A binder for this Bacillaceae sulfurtransferase has to reconcile two kinds of chemistry. The site spans helices, strands and loops, with tyrosines and aliphatic side chains lying close to charged groups, many of them acidic. Covering the nonpolar parts displaces water, but any polar group buried along the way needs a new partner.

The target sequence: MNFFCGLAVIILFISIYRRYFPVMGVPRAQHNQANNSAVIVDVRDYTMSSNSPVEGSVDLPVAYLTRQFRDISEKQVHLIVSDKLERNLGVRILQHNGFTVVGYTCMK

The starting binder, a nanobody: QVQLQESGGGLVQAGGSLRLSCAASGRTGSAYLTGWFRQAPGKEREFVAAVYRRDGDTYNADSVKGRFTISRDNAKNTVSLQMNSLKPEDTAVYYCAAKYRPPGTNYYKRYWGQGTQVTVSS

Here is the predicted structure of the unmutated complex.
């Protein structure tokens, strides 16, 4: 394998690893099983969250989460996501800003 | 509780414009997110646009991007939807909606206005 092929494989592996890294400690769970101290944060596209609303959740699509996370009332959060990318981005943003993500629910 | 009053609906020709307004009042003062939904006859309610109170970030549904502009006036505690280049498929009842957290809770609620009819004739 020449130098450029090896470099491409390494870059691809790093990209894949970064995609999954922030989520490895966050279990999949039902949002109705979250304790009363956790806020349910819905990071799905607002069209999805409006069509399949989760009662009591704060609607903060992942695209706006970095600018709007201060509207989350508690440091413990449970995420509602539609896919692995939303999960990974949501967990990364929230953990970086001092939140503890206790679990997530995947909903389409 | 938040009380929402819509205004500005009506009948307009295709290609025309309308401006909807939503005035919010209540004990809590401010919703963190206020916006517009619409429901055409025989269809499910769909999201149109929303604006965040904290820094004024906006979100528009793809079907209205470039035609509708949501804005917020903090002094009047109102949210407006400027609707340009209207099409007959924009005909619907438009609802103002706001989300806020009642004091002493970690539970977020959405409140709805009564709706205003927008009809776009071809």
């Amino acid at each position: 394998m020449n130098f450029f092929c090896g470099l491409a494989v390494i870059i691809l592996f790093i990209s894949i690893y970064r995609r999954y890294f922030p989520v490895m400690g966050v279990p999949r769970a039902q949002h109705n099983q979250a304790n009363n101290s956790a806020v349910i944060v819905d990071v799905r596209d607002y069209t999805m969250s409006s069509n399949s609303p989760v009662e009591g959740s704060v609607d903060l699509p992942v695209a706006y989460l970095t600018r709007q996370f201060r509207d989350i009332s508690e440091k413990q959060v449970h995420l509602i996501v539609s896919d692995k990318l939303e999960r990974n981005l949501g967990v990364r943003i929230l953990q970086h800003n001092g939140f503890t993500v206790v679990g997530y629910t995947c909903m389409k | 509780q938040v009380q929402l009053q819509e205004s500005g609906g009506g009948l307009v020709q295709a290609g025309g414009s309308l401006r909807l307004s939503c005035a919010a009042s209540g004990r809590t003062g401010s919703a963190y997110l206020t916006g517009w939904f619409r429901q055409a006859p025989g269809k499910e309610r769909e999201f149109v646009a929303a604006v965040y109170r904290r820094d004024g970030d906006t979100y528009n549904a793809d079907s209205v991007k470039g035609r509708f502009t949501i804005s917020r006036d903090n002094a009047k505690n109102t949210v407006s939807l400027q609707m340009n280049s209207l099409k007959p498929e924009d005909t619907a009842v438009y609802y103002c909606a706001a989300k806020y957290r009642p004091p002493g809770t970690n539970y977020y609620k959405r409140y709805w206005g009564q709706g205003t009819q927008v009809t776009v004739s071809s």

Residues are numbered sequentially along each chain, not by an antibody convention. All structures and binding outcomes here are computed predictions, not measurements. Each variant is made from the current lead, initially the starting nanobody, and compared with it.

## Variant 1: Y107N

The binder's Y107, in CDR3, lies against target E55 and G56 and hydrogen-bonds to E55. For Y107N, the model expects binding to hold about level, so the lead is unchanged. Asparagine only grazes G56, which suggests that the tyrosine's contacts with this loop add little.

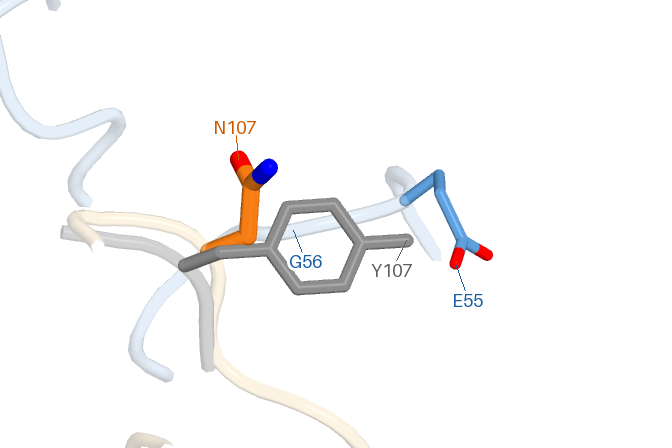
Y107N beside target E55 and G56, with the old side chain gray, the new one orange and target residues blue. Dashes in these pictures mark polar contacts in a single prediction; only those that persist from model to model count as bonds in the text.

## Variant 2: Y52H, D57E, Y59G, R101I

In CDR2, Y52 rests on target L60, Y64 and Q68; D57 contacts target Y64, R67 and Q68; and Y59 touches target D45, Y46 and Y64. CDR3's R101 meets target S73. Predicted affinity for the combined edits is compromised, and they are dropped.

E57 keeps a salt bridge to target R67, but H52 loses Y64, and G59 and I101 make only glancing contact. Thinner coverage of the target's tyrosines is a plausible cause, though no edit is isolated.

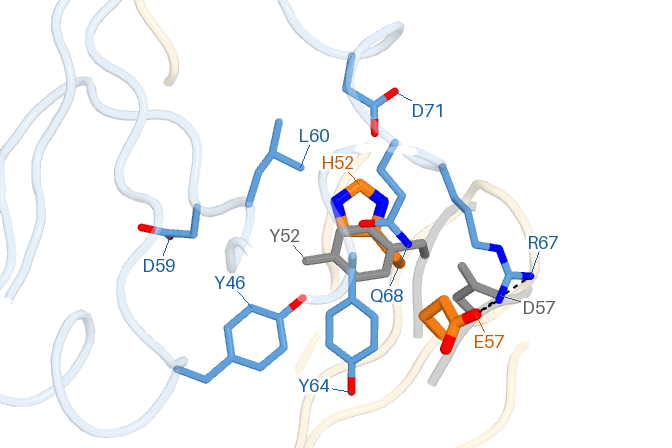
Y52H and D57E near target L60, Y64, R67 and Q68.

## Variant 3: Y52K

Here only the binder's Y52, the ring against target L60, Y64 and Q68, is replaced. This variant is predicted to bind less tightly than the current lead and is set aside. Lysine hydrogen-bonds to target Q68 and pairs with D71, but leaves L60 and Y64, while binder R110 loses its salt bridge to target D59. A new charge pair apparently cannot replace the ring's packing.

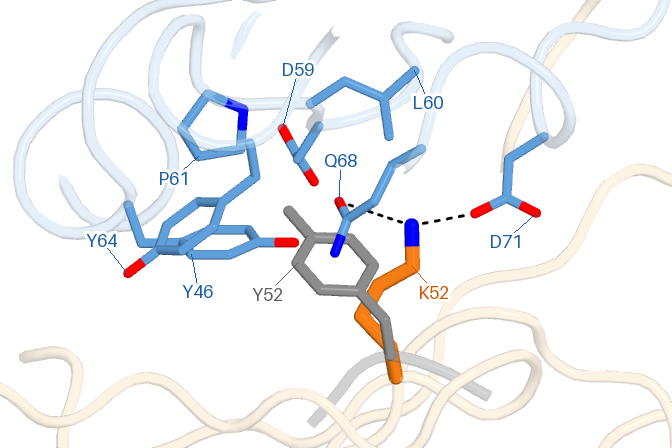
Y52K among target L60, Y64, Q68 and D71.

## Variant 4: A31L, Y32H, L33P, Y52F

In CDR1, A31 has no steady contact, Y32 touches target V58 and D71 and bonds to the D59 backbone, and L33 meets target Y46. The fourth edit removes the hydroxyl from CDR2's Y52. Under these edits, predicted binding is better, and the variant becomes the current lead.

F52 lies against target Y46, P61, Y64 and Q68, and binder R53 and R54 add contacts with target D71 and Q68, respectively. H32 keeps V58 and D71 but loses the backbone bond, P33 makes only light contact, and L31 has no steady partner. Phenylalanine may suit this partly nonpolar patch, but the credit cannot be divided among the edits.

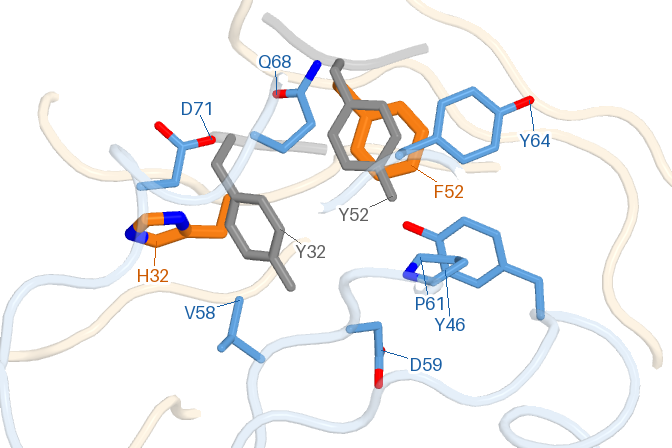
Y52F and Y32H with target Y46, V58, P61, Y64, Q68 and D71.

## Variant 5: R53S

CDR2's R53 leans on target D71 and forms a salt bridge with it. With R53S, the modelled association is disfavored, so arginine stays. Serine scarcely reaches D71, and binder F52, R54 and D57 each lose a contact. The long cation probably both complements the aspartate and steadies the loop.

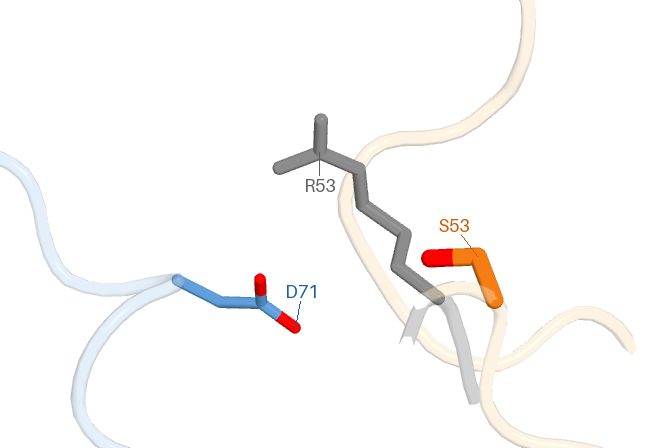
R53S beside target D71.

## Variant 6: F52L

The binder's F52 covers target Y46, P61, Y64 and Q68. F52L is predicted to weaken binding greatly and is not kept. Leucine retains only Q68. Hydrophobicity alone seems insufficient: spanning this patch appears to take a broad, flat ring.

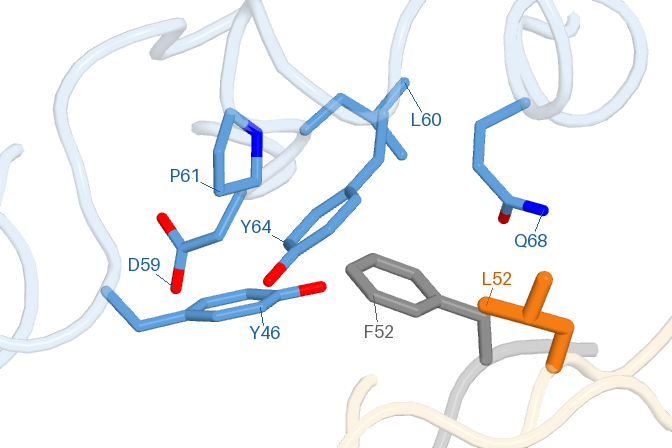
F52L amid target Y46, P61, Y64 and Q68.

## Variant 7: Y107F

This edit removes the hydroxyl through which binder Y107 can bond to target E55. The model expects binding to stay about the same, and the lead stands. Phenylalanine still lies on target E55 and G56. The hydrogen bond seems dispensable, perhaps because water serves the glutamate equally well.

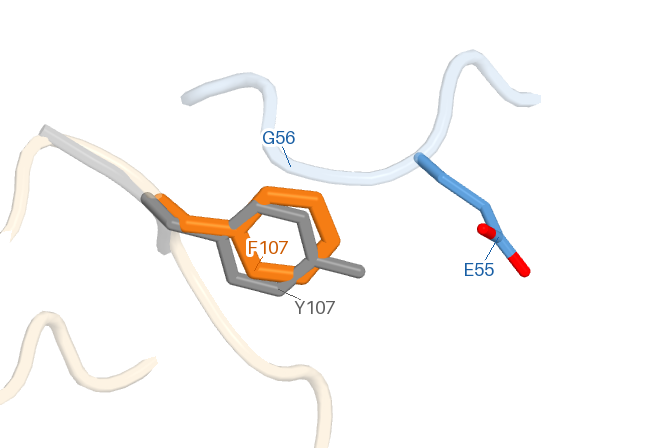
Y107F next to target E55 and G56.

## Variant 8: Y107K

A cation now replaces binder Y107, which contacts target E55 and G56. Predicted affinity is essentially unaltered, and tyrosine remains. Lysine touches G56 without forming a salt bridge to E55, and binder N106 slips off target V39. Opposite charges placed near each other do not necessarily pair.

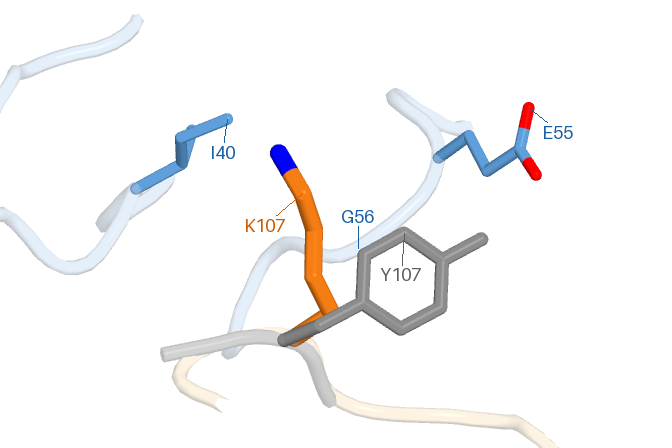
Y107K near target E55 and G56.

## Variant 9: R101Q

In the current lead, binder R101 touches and hydrogen-bonds to target S73 and forms a salt bridge with E74. The R101Q variant is predicted to bind about as tightly, so it is not adopted. Glutamine keeps the bond to S73, and binder R54 gains one to the target's R70 backbone. The lost salt bridge appears to be minor or readily offset.

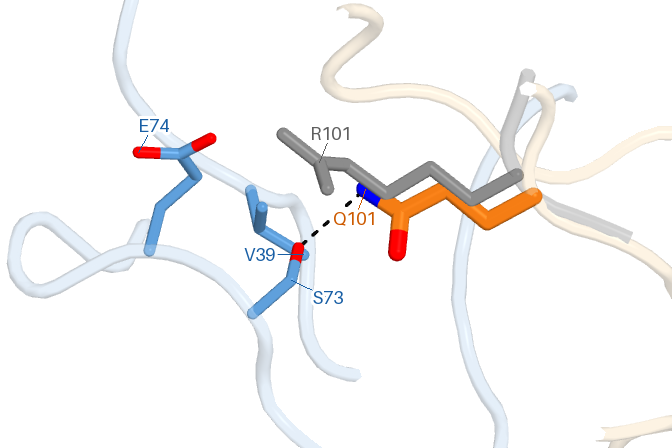
R101Q with target V39, S73 and E74.

## Variant 10: P33K, F52L, R101M, Y108F

Binder P33 brushes target Y46 and D59, F52 covers the patch around target Y64, and R101 engages target S73 and E74. CDR3's Y108 rests on target V39, S57 and V58 and bonds to the backbones of G56 and D71. Under these edits, predicted binding is far worse, and the lead stays.

No reliable binding pose emerges, so new contacts cannot be read. F52L, very damaging alone, could account for the result, leaving the effect of Y108F unknown.

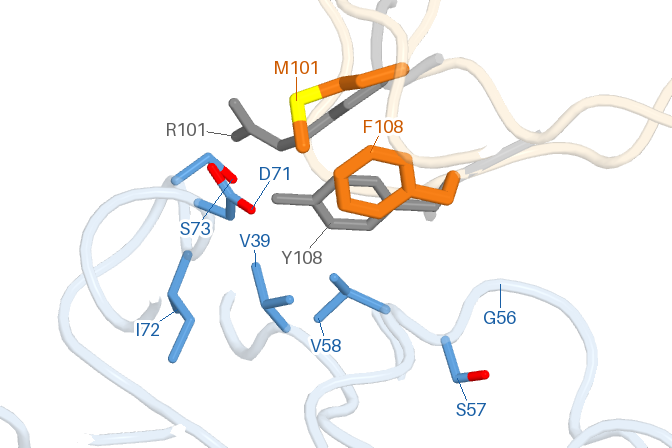
Y108F and R101M by target V39, S57, V58, D71 and S73.

## Variant 11: H32K

CDR1's H32 sits against target V58 and D71. For the binder carrying H32K, the computed association is less favorable, and histidine is retained. Lysine finds no steady partner, even with an aspartate available, and binder D57 and Y59 lose contacts with target Y64 and D45, respectively. A ring, whether tyrosine or histidine, may settle here more readily than a flexible chain.

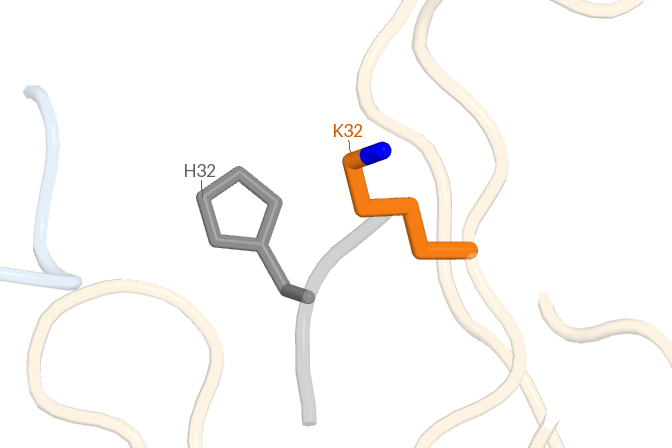
H32K, with the old binder laid onto the new pose and no target residue close enough to be drawn.

## Variant 12: F52I, R54H, Y59N, Y108T

Binder F52, Y59 and Y108 lay rings on the target, around Y46, Y64 and V58. CDR2's R54 touches target R70, pairs with D71 and bonds to Q68 through backbone. Replacing them together is predicted to weaken binding sharply, and the variant is discarded. The model cannot place it with confidence. Losing so much aromatic surface along with an arginine is a likely cause, but individual effects are unresolved.

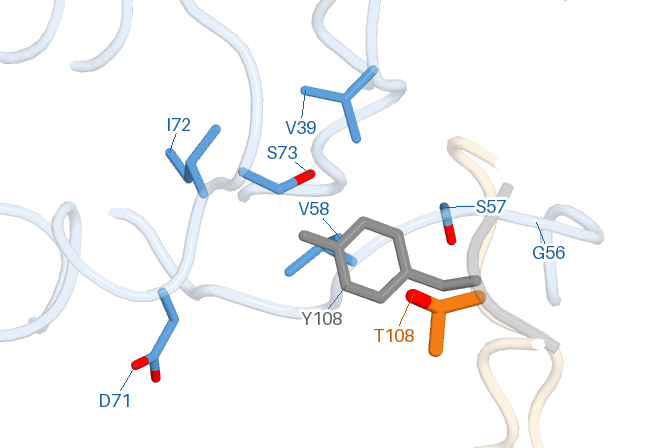
Y108T near target V39, G56, S57, V58 and D71.

## Variant 13: D55E, R101Y, Y107M, Y108K

CDR2's D55 only skims target R67, while binder R101, Y107 and Y108 engage the target from E55 to V58 and around S73. The model expects binding to fall with these edits, so none is carried forward.

E55 of the binder and M107 touch the target lightly, Y101 has no steady contact, and K108 merely brushes target V58. Since positions 101 and 107 tolerate other single edits, the loss of Y108's packing and hydrogen bonds is the main suspect, though unproven.

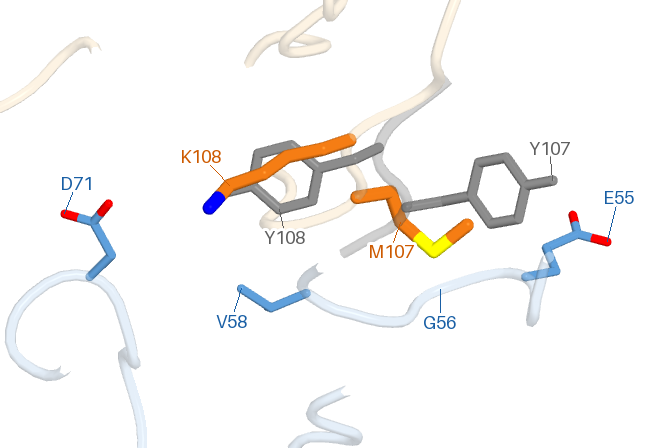
Y108K and Y107M with target E55, G56, V58 and D71, the old binder laid onto the new pose.

## Variant 14: F52Y, D55R, R101S, Y107E

Binder F52, on the target's Y64 patch, returns to tyrosine. The other edits replace binder D55 near target R67, R101 near target S73 and E74, and Y107 on target E55. Predicted affinity is severely compromised, and the lead is unchanged.

There is no trustworthy pose to inspect. Tyrosine at 52 is compatible with the starting complex, so repulsion may matter more: binder R55 could face target R67, and binder E107 target E55.

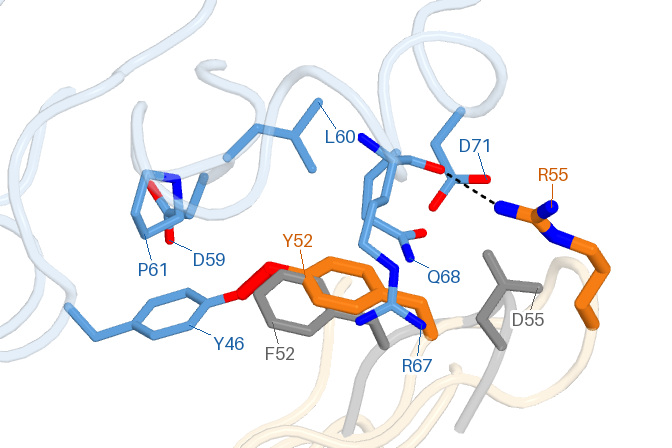
F52Y and D55R near target Y46, P61, R67 and Q68.

## Variant 15: R54W

Binder R54 lies on target R70 and D71, with a salt bridge to D71 and a backbone hydrogen bond to Q68. The R54W variant is predicted to bind less tightly than the current lead and is dropped. Tryptophan settles instead on target L60, Y64 and Q68. The added nonpolar contact apparently does not repay the loss of arginine's interactions.

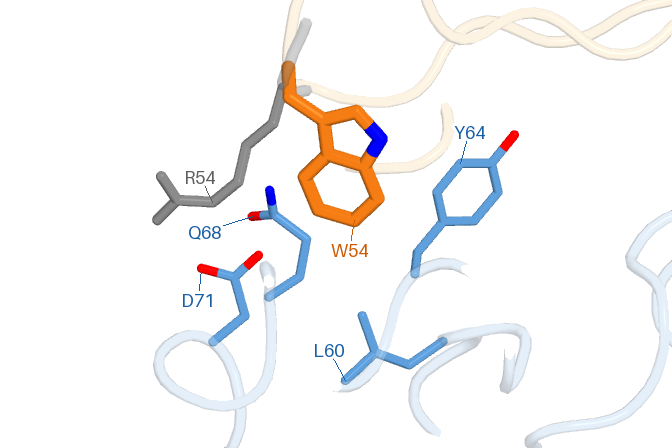
R54W with target L60, Y64, Q68 and D71, the old binder laid onto the new pose.

## Variant 16: R54T

The same binder arginine, paired with target D71, now gives way to a small polar residue. Under R54T, predicted binding is worse, and R54 stays. Binder T54 and H32 both hydrogen-bond to D71, and binder D55 to target Q68, but binder R53, D57 and Y59 lose packing contacts. Together with tryptophan, this suggests that the position needs arginine's reach and charge.

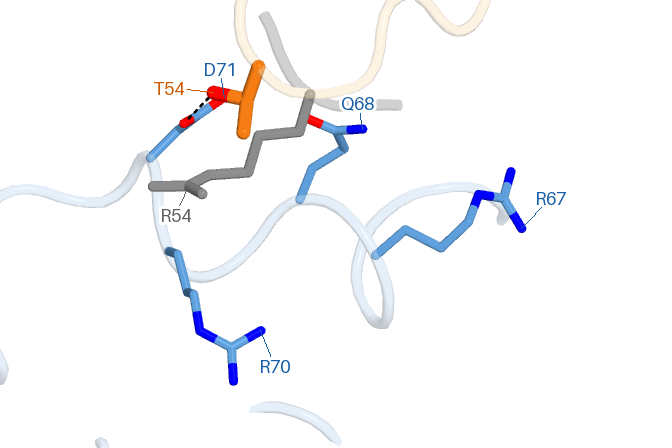
R54T beside target R67, Q68, R70 and D71.

## Variant 17: R110E

CDR3's R110 forms a salt bridge with target D59, and this edit reverses its charge. The modelled association is favored over the current lead, and the variant takes its place.

Glutamate only grazes target P53, and the gains lie in the binder's framework. There, F37 meets target Y46, while R45 and F47 make backbone hydrogen bonds with target N51 and T47, respectively. Binder A50 and F52 leave Y46, and F52 also leaves P61. Releasing the salt bridge may let the nanobody reseat against the helix bearing Y46, although the glutamate's own contacts do not explain the gain.

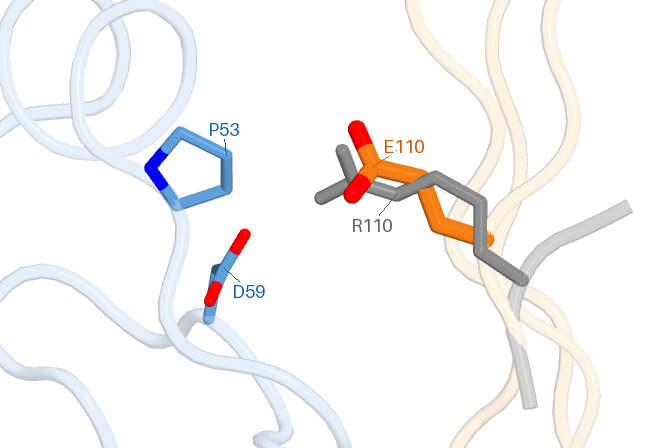
R110E with target P53 and D59.

## Variant 18: F52P, Y59L, N106P, Y108S

In the current lead, binder F52 touches target L60 and Q68, and Y59 engages target Y64 and Q68. N106 touches target V39 and E74 and bonds to the N36 and S37 backbone, while Y108 rests on target V39, S57 and V58. The edits are predicted to weaken binding greatly and are not kept.

No dependable pose is found. Stripping away the rings while adding prolines could spoil both packing and loop shape, but no single edit can be blamed.

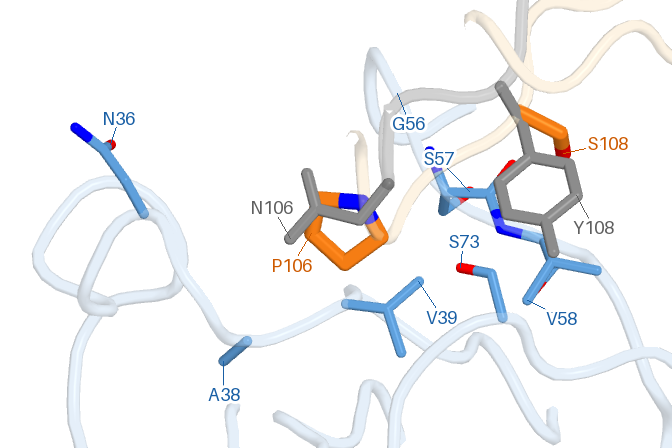
Y108S and N106P with target N36, V39, G56, S57 and V58, the variant laid onto the earlier design's pose.

## What the target asks of a binder

The best design overall is variant 17, carrying A31L, Y32H, L33P, Y52F and R110E. It is predicted to bind far better than the starting nanobody, with a confidently modelled interface.

Its sequence: QVQLQESGGGLVQAGGSLRLSCAASGRTGSLHPTGWFRQAPGKEREFVAAVFRRDGDTYNADSVKGRFTISRDNAKNTVSLQMNSLKPEDTAVYYCAAKYRPPGTNYYKEYWGQGTQVTVSS

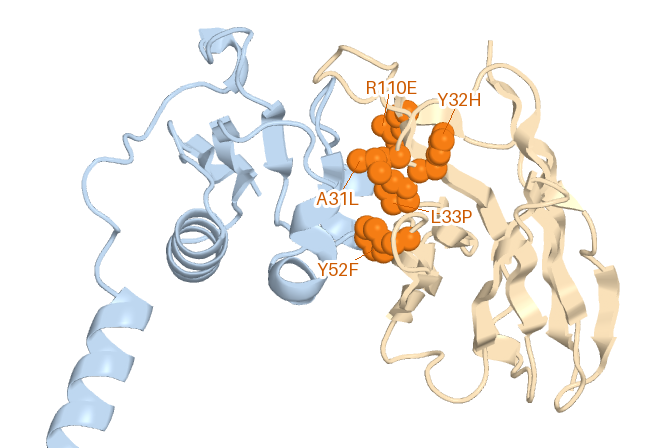
The final complex, with the target pale blue, the binder pale orange and side chains that differ from the start as orange spheres.

The predictions favor phenylalanine at binder position 52, beside target L60 and Q68, and arginine at 54, paired with target D71. They also favor R53 over serine and H32 over lysine, although both were tested before R110E and neither is among the final design's main contacts. At 110 they favor glutamate over arginine, with the framework, including F37, E44, R45, F47 and W112, engaging the target's helix from Y46 to N51.

Binder Y59 covers target Y64 and Q68, N106 and Y108 join packing on target V39 with hydrogen bonds to the target backbone, and K99 pairs with target D59. These look worth preserving, though none was edited alone. Position 107 accepts varied side chains, and 101 accepts glutamine.

The predictions argue against aliphatic or charged replacements for the ring at 52, against trading away the CDR2 arginines, and against removing several aromatic contacts at once. A salt bridge here seems worth only as much as the overall fit it permits.